Q: The target is the lipoyl-binding domain of glycine cleavage system H protein from Hydrogenovibrio crunogenus.

Target sequence: HAVVGITDFAQESLGDLMDVHLPEVGADIDQGEEIMSLESVKAASDIFSPLSGEVVAVNTELEDEPERVNDEPYDGGWLFKLA

Starting binder: QSASAFLLAGVVELYVQVESDEDLDEVIDRAERDLRTADPSTPRMQSIIPMNRRMLRELRAEKARRAAQ

Folding the sequences together gives this model.
Amino acid sequence: HAVVGITDFAQESLGDLMDVHLPEVGADIDQGEEIMSLESVKAASDIFSPLSGEVVAVNTELEDEPERVNDEPYDGGWLFKLA
Amino acid sequence: QSASAFLLAGVVELYVQVESDEDLDEVIDRAERDLRTADPSTPRMQSIIPMNRRMLRELRAEKARRAAQ
Repeated sequence: HAVVGITDFAQESLGDLMDVHLPEVGADIDQGEEIMSLESVKAASDIFSPLSGEVVAVNTELEDEPERVNDEPYDGGWLFKLA
Repeated sequence: QSASAFLLAGVVELYVQVESDEDLDEVIDRAERDLRTADPSTPRMQSIIPMNRRMLRELRAEKARRAAQ
């Protein structure tokens, strides 16, 4: 599986996240397809998938704790997994 | 083609992590196939292709690091 998240640079540029709108598990996606969105104090940003694949997992903890993306972008702040 | 340019064009910089060596090979093959078939005629794909090319470079570097263990 491939774990996808935003980089430390991206989370710093976006600012504090307020909400994360995760994709559905089981969705088949193409590279560059809009798959989810993030809402920060600055703006809403669309996420375009970096790879073609199937969504096999999403980080549901971000629904209650979106700040994990800012605090731990490479660990607890992951967004979704592709197969 | 920097990650900063992607954020300015409305594309959020992403990372991809792969735990197993078998999955790493499969993800690299998929990324190569995606880039070979990417249609650069749309503004969105013109913004995304450089980010995906960087991602592929980083995946290949990681594979090389694992092979050197």

A: Every structure and effect on binding described here is a computed prediction rather than a measurement.

Q: The first variant changes the binder's Tyr15 to Pro, Gln17 to Ala and Ala38 to Leu. Strand residues Tyr15 and Gln17 form backbone hydrogen bonds with target Gly5 and Val3, Tyr15 also lies against target Pro73 and Tyr74, and loop residue Ala38 grazes target Gln31. How does the interaction change?

A: It is predicted to be greatly diminished, so the start remains the running best. No reliable pose emerges. Proline lacks a backbone NH and probably disrupts the strand pairing, though its effect is not isolated.

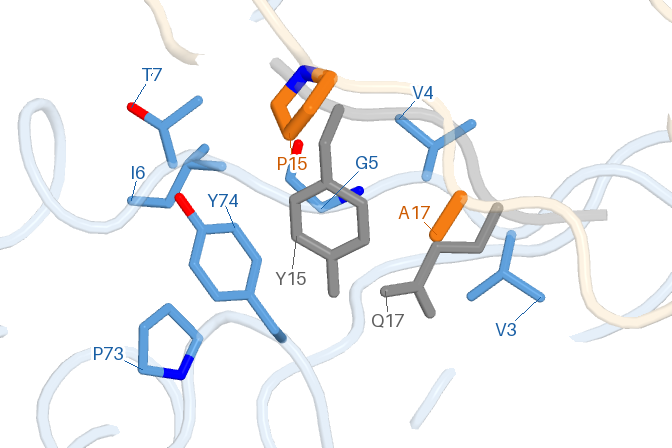
Tyr15 to Pro and Gln17 to Ala near target Val3, Gly5 and Tyr74, with old side chains gray, new ones orange and target residues blue. Throughout, dashed lines are the polar contacts of just the one model drawn; only those that persist from model to model count as bonds in the text.

Q: Next come Gln17 to Phe and, in the binder's second helix, Asn52 to Leu. Asn52 hydrogen-bonds to target Gln31 and Pro50. Is recognition compromised?

A: No, predicted recognition improves, and this becomes the running best. Phe17 keeps the backbone bond, while Leu52 rests against target Pro50 and Leu51. Leucine plausibly suits that nonpolar patch, but either edit could be responsible.

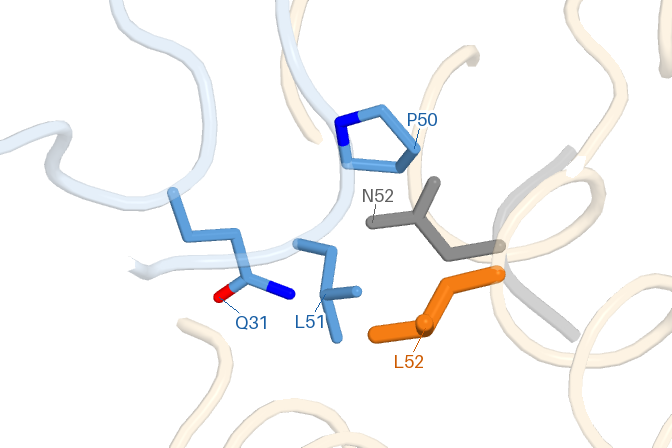
Asn52 to Leu beside target Gln31, Pro50 and Leu51.

Q: Now take Glu13 to Asp, Ser47 to Gly and Pro50 to Leu in the binder. Loop residue Glu13 holds target Thr7 through backbone pairing and an additional hydrogen bond; the others, in the second helix, make no lasting contact. Tighter or looser?

A: Tighter, by prediction, and all three edits carry forward. Asp13 keeps the same bonds, and binder Ile48 regains contact with target Phe48. Removing proline may steady the helix, though the edits cannot be separated.

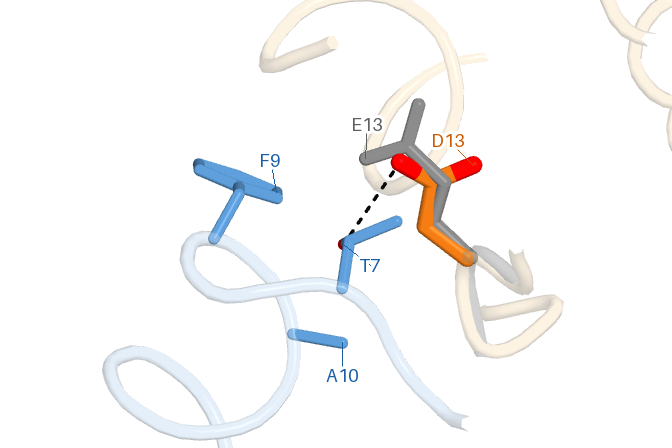
Glu13 to Asp beside target Thr7, Phe9 and Ala10.

Q: What do Val16 to Trp and Met51 to Phe do to the interaction? Val16, on the strand, touches target Ala2, and Met51, in the second helix, touches target Pro50.

A: The modelled interaction is diminished, so neither is kept. Trp16 reaches further, to target Val4, Pro50, Leu51 and Leu82, and Phe51 stays on target Pro50, but binder Val27, Ile48 and Leu52 lose contacts. The bulky rings may displace their neighbours.

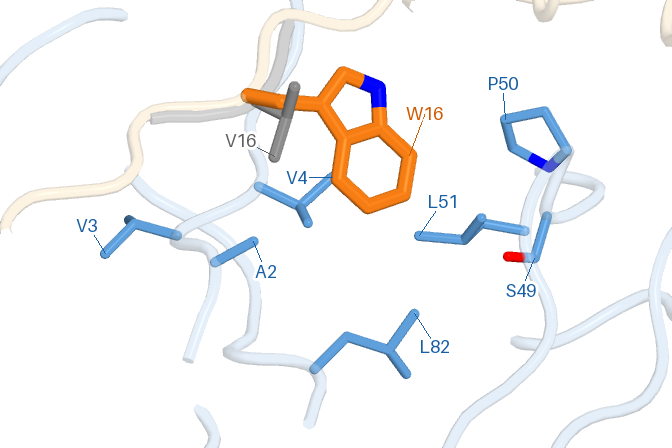
Val16 to Trp among target Ala2, Val4, Pro50, Leu51 and Leu82.

Q: Do Ser2 to Glu and Arg30 to Leu compromise recognition? Ser2 brushes target Phe9, and Arg30, in the first helix, hydrogen-bonds to the backbone of target Ser52 and Ala83.

A: No, predicted recognition is essentially unaffected, and the running best stands. Glu2 has no stable contact, while Leu30 lies against target Leu51 and Ser52, perhaps offsetting the lost bonds.

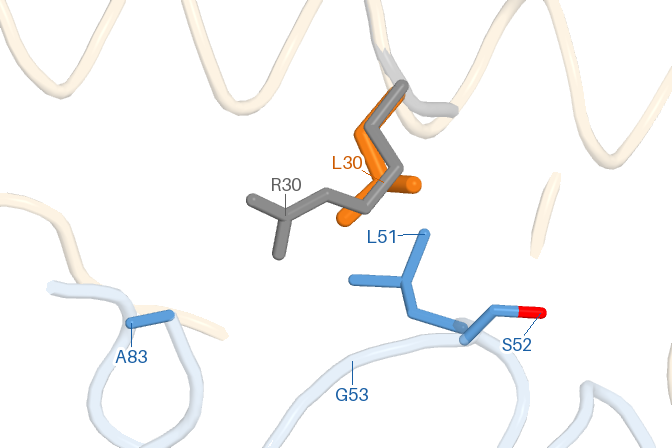
Arg30 to Leu beside target Leu51, Ser52 and Ala83.

Q: Tighter or looser after Tyr15 to His and Leu35 to Phe? Tyr15 spans the target's strand and its Pro73 and Tyr74; Leu35, in the first helix, skims target Gln31.

A: Neither, really, in the prediction, so both are set aside. His15 preserves the hydrogen bonds to target Gly5 and Pro73, suggesting that another polar ring can serve. Phe35 remains peripheral.

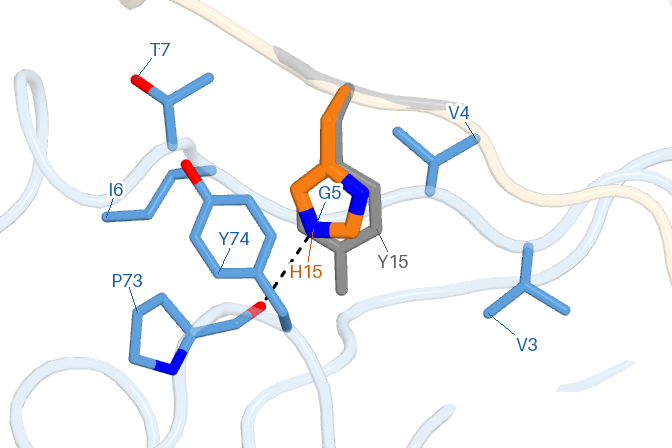
Tyr15 to His beside target Gly5, Pro73 and Tyr74.

Q: How do Gln1 to Val, Arg44 to Ala and Met51 to Val alter the interaction? Gln1 has no regular partner, Arg44 in the second helix leans on target Phe48, and Met51 meets target Pro50.

A: It is predicted to weaken, and the running best stays. Val51 still meets target Pro50, but neither Val1 nor Ala44 engages. Losing arginine's long side chain against the aromatic ring may contribute.

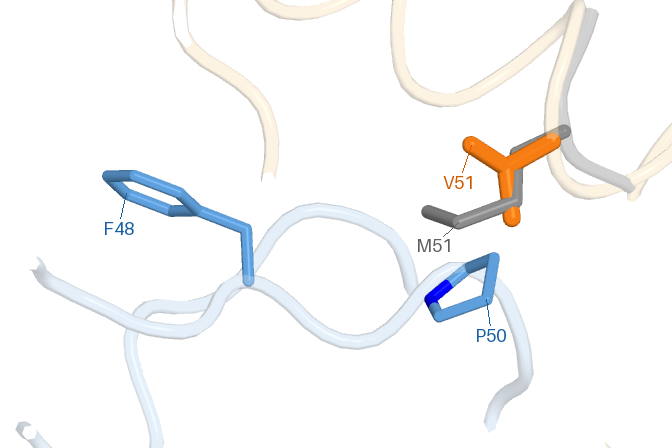
Met51 to Val beside target Phe48 and Pro50.

Q: Does recognition suffer with Gln1 to Phe and Ser2 to Ala? Of these terminal residues, only Ser2 grazes the target, at Phe9.

A: No, computed recognition is about the same, and neither is retained. Neither new residue settles on the target, so this tip probably contributes little.

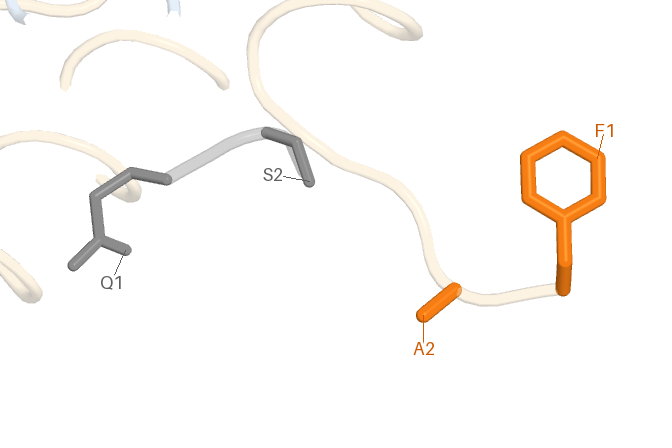
Gln1 to Phe and Ser2 to Ala, with the old binder overlaid on the new pose and no target residue near enough to draw.

Q: Consider Phe17 to Leu and Ala31 to Val. Phe17 pairs with the backbone of target Val3, and Ala31, in the first helix, just reaches target Leu51. Tighter or looser?

A: Looser, as modelled, so both are dropped. Leu17 keeps the pairing and Val31 presses on target Leu51, but binder Val18 and Ile48 lose contacts. Extra bulk at position 31 might disturb the fit.

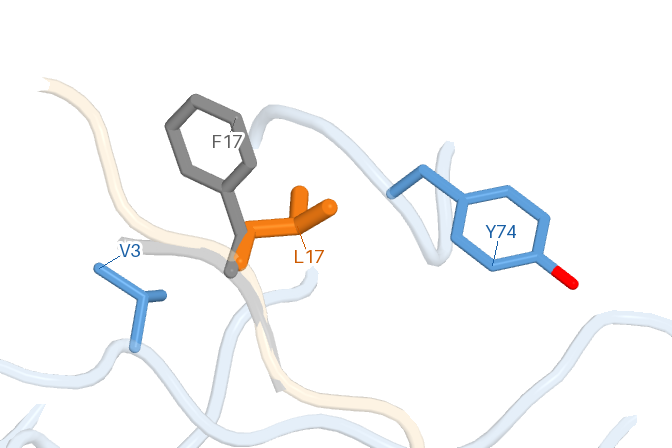
Phe17 to Leu beside target Val3 and Tyr74.

Q: What happens to the interaction with Val16 to Leu and Arg30 to Lys? Val16 contacts target Ala2, and Arg30 bonds to target Ser52 and Ala83.

A: It is predicted to be enhanced, giving a new running best. Leu16 lightly touches target Val3, Val4, Pro50 and Leu51. Lys30 keeps the bond to target Ser52 and lies along Leu51, while binder Phe17 settles against target Val3. The fit may be subtly better, but other contacts disappear and the cause is unclear.

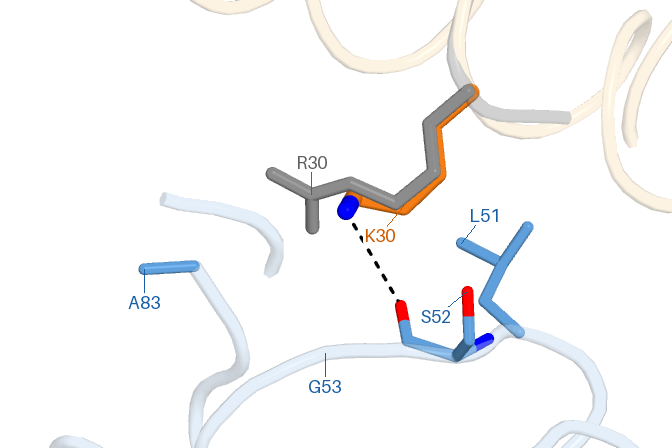
Arg30 to Lys beside target Leu51, Ser52 and Ala83.

Q: Do Asp23 to Glu and Ala31 to Tyr, both in the first helix, compromise recognition? Asp23 bonds to the backbone of target His1, and Ala31 skims target Leu51.

A: Yes, predicted recognition is compromised, and the running best holds. Glu23 keeps its bond and Tyr31 engages target Leu51 and Ser52, but binder Lys30, Asp34 and Ile48 lose contacts. Crowding at position 31 is again possible.

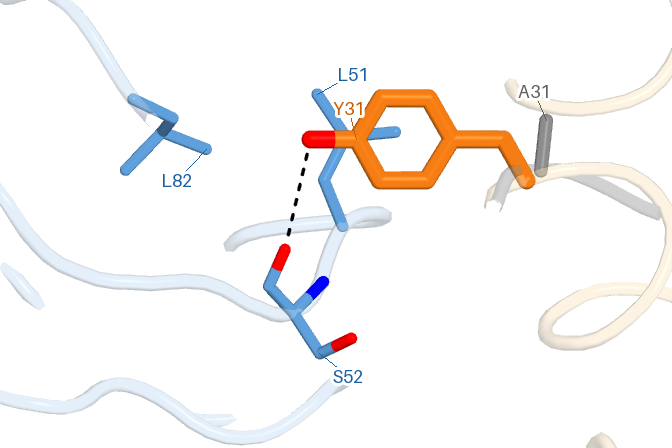
Ala31 to Tyr beside target Leu51, Ser52 and Leu82.

Q: Tighter or looser after Gln1 to Arg and Asp13 to Gly? Gln1 is unengaged, while Asp13 rests against and bonds to target Thr7.

A: Much looser, by prediction, so neither carries forward. Arg1 only brushes target Tyr74, and Gly13 retains just the backbone pairing. Since position 1 tolerates phenylalanine, the lost grip on target Thr7 and glycine's flexibility are likelier causes.

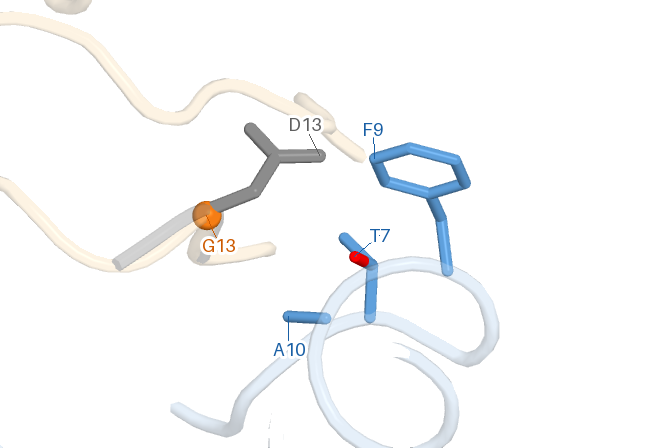
Asp13 to Gly beside target Thr7, Phe9 and Ala10.

Q: How is the interaction affected by Gln1 to Met, Val27 to Ala and Lys30 to Gly? Gln1 is free, Val27 in the first helix touches target Ala2, and Lys30 meets target Leu51 and Ser52.

A: The computed interaction is largely unaltered, and the running best stays. Met1 and Ala27 make no lasting contact, and Gly30 hardly reaches target Leu51. New contacts from binder Leu7, Leu16 and Asp23 may compensate.

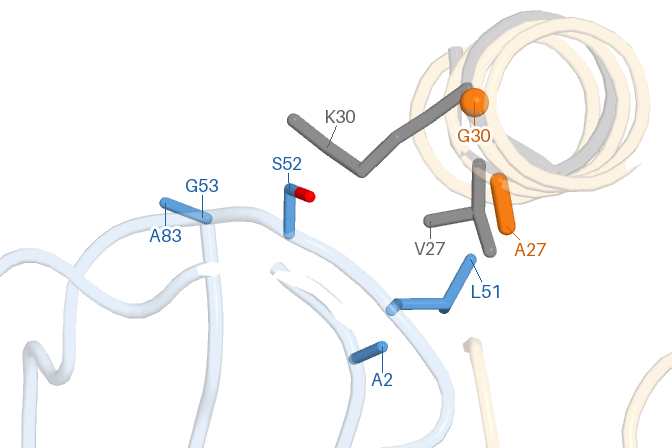
Lys30 to Gly and Val27 to Ala near target Ala2, Leu51 and Ser52.

Q: Is recognition compromised by Val12 to Ser, Tyr15 to Glu and Ala31 to Val? Loop residue Val12 sits against target Ile6 and Ile47, Tyr15 covers target Gly5 to Thr7, Pro73 and Tyr74, and Ala31 grazes target Leu51.

A: Yes, severely in the prediction, so all are discarded. The pose shifts, Ser12 disengages, and Glu15 keeps only its backbone pairing and contact with target Tyr74. Val31 meets target Leu51. The polar replacements probably cover this largely nonpolar surface poorly.

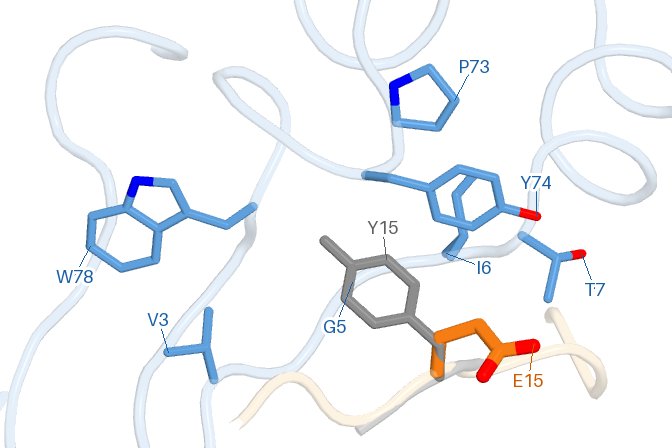
Tyr15 to Glu beside target Gly5, Ile6, Pro73 and Tyr74.

Q: Take Asp13 to Gln and Met45 to Leu. Asp13 bonds to target Thr7, and Met45, in the second helix, touches target Gln31. Tighter or looser?

A: Neither is expected, so the running best is unchanged. Gln13 stays against target Thr7, making the additional hydrogen bond through its backbone, and Leu45 skims target Gly32. A negative charge at position 13 seems unnecessary.

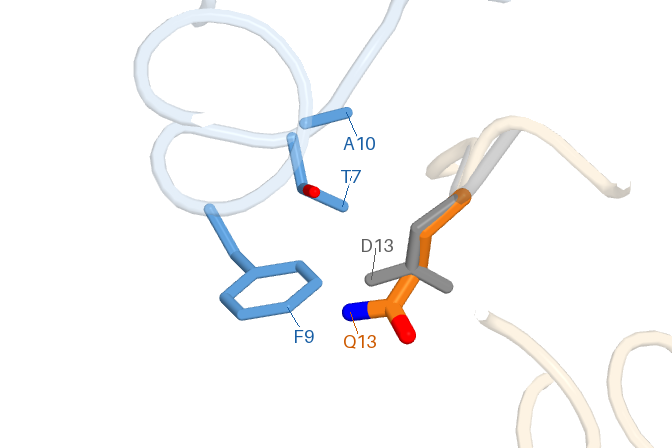
Asp13 to Gln beside target Thr7, Phe9 and Ala10.

Q: How do Asp13 to Asn, Asp23 to Leu and Arg44 to Phe alter the interaction? The old residues contact target Thr7, His1 and Phe48, respectively.

A: It is predicted to be sharply diminished, and none is kept. Phe44 meets target Gly32 and Phe48, but Asn13 loses the additional bond to target Thr7, and Leu23 cannot bond through its side chain to target His1. Those polar losses may outweigh the gains.

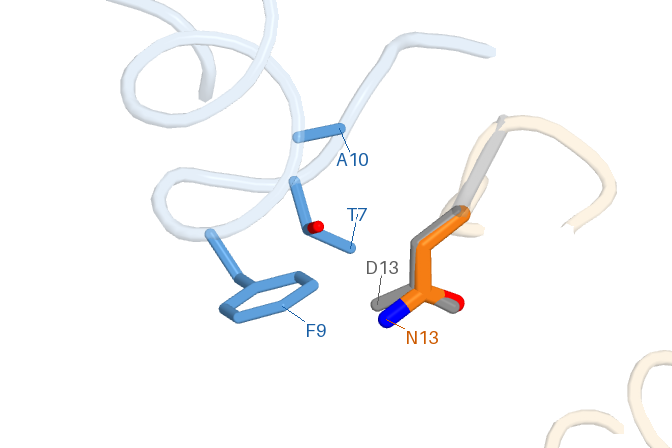
Asp13 to Asn beside target Thr7, Phe9 and Ala10.

Q: Do Leu16 to Ala and Leu52 to Tyr compromise recognition? Leu16 lightly contacts target Val3, Val4, Pro50 and Leu51, and Leu52 rests on target Leu51.

A: Yes, modelled recognition falls steeply, and the running best stands. Ala16 reaches less of the target, while Tyr52 trades target Leu51 for Gln31 and Pro50. Both edits may leave the nonpolar patch less well fitted.

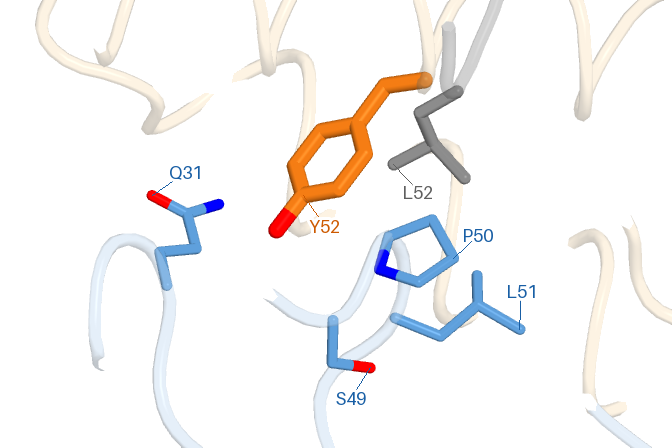
Leu52 to Tyr beside target Gln31, Pro50 and Leu51.

Q: Tighter or looser after Ser4 to Ala, Arg44 to Tyr and Met51 to Trp? Loop residue Ser4 is unengaged, Arg44 lies on target Phe48, and Met51 now only grazes target Pro50.

A: Far looser, as computed, so these are dropped. Ala4 stays free, Tyr44 bonds to the backbone of target Gly32, and Trp51 covers target Phe48 and Pro50. However, binder Asp13 and Lys30 lose hydrogen bonds, suggesting that the large rings disturb the wider interface.

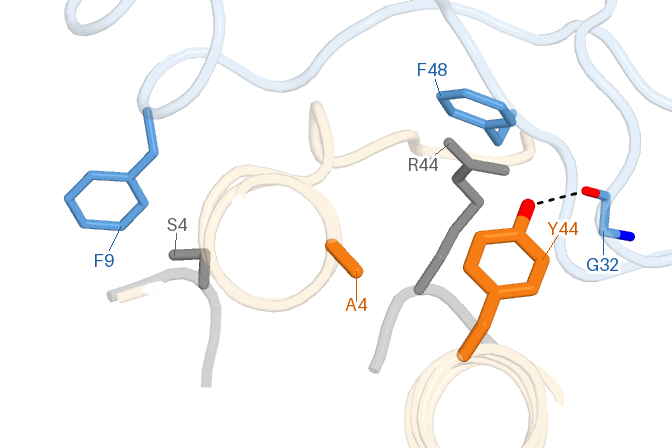
Arg44 to Tyr and Ser4 to Ala, with target Phe9, Gly32 and Phe48.

Q: Which design is best overall?

A: The one carrying Glu13 to Asp, Val16 to Leu, Gln17 to Phe, Arg30 to Lys, Ser47 to Gly, Pro50 to Leu and Asn52 to Leu. It is predicted to bind far better than the start, with a confidently modelled interface.

Final binder: QSASAFLLAGVVDLYLFVESDEDLDEVIDKAERDLRTADPSTPRMQGIILMLRRMLRELRAEKARRAAQ

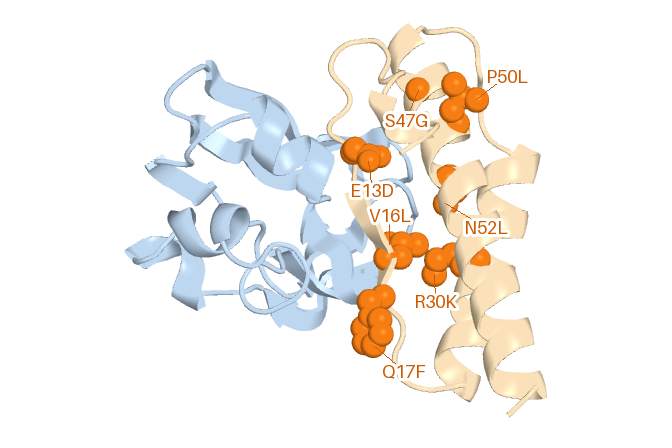
The whole final complex, with the target pale blue, the binder pale orange and side chains that differ from the start as orange spheres.

Q: What does this target want from a binder?

A: The predictions favor backbone pairing of binder positions 13, 15 and 17 with target Thr7, Gly5 and Val3. They prefer a residue at 13 that keeps the additional hydrogen bond, such as Asp or Gln, a polar ring like Tyr or His at 15, and possibly Phe at 17.

They also favor moderately sized nonpolar side chains: binder Val12 and Leu14 against target Ile6 and Ile47, binder Leu16 and Leu52 near target Leu51, and binder Ile48 alongside Arg44 at target Phe48. Binder positions 1, 2 and 30 appear tolerant.

They disfavor Gly at 13, Pro or Glu at 15, enlarging Ala31, replacing Arg44, and large rings at 16, 51 or 52. Because every variant combines edits, each of these preferences remains an inference.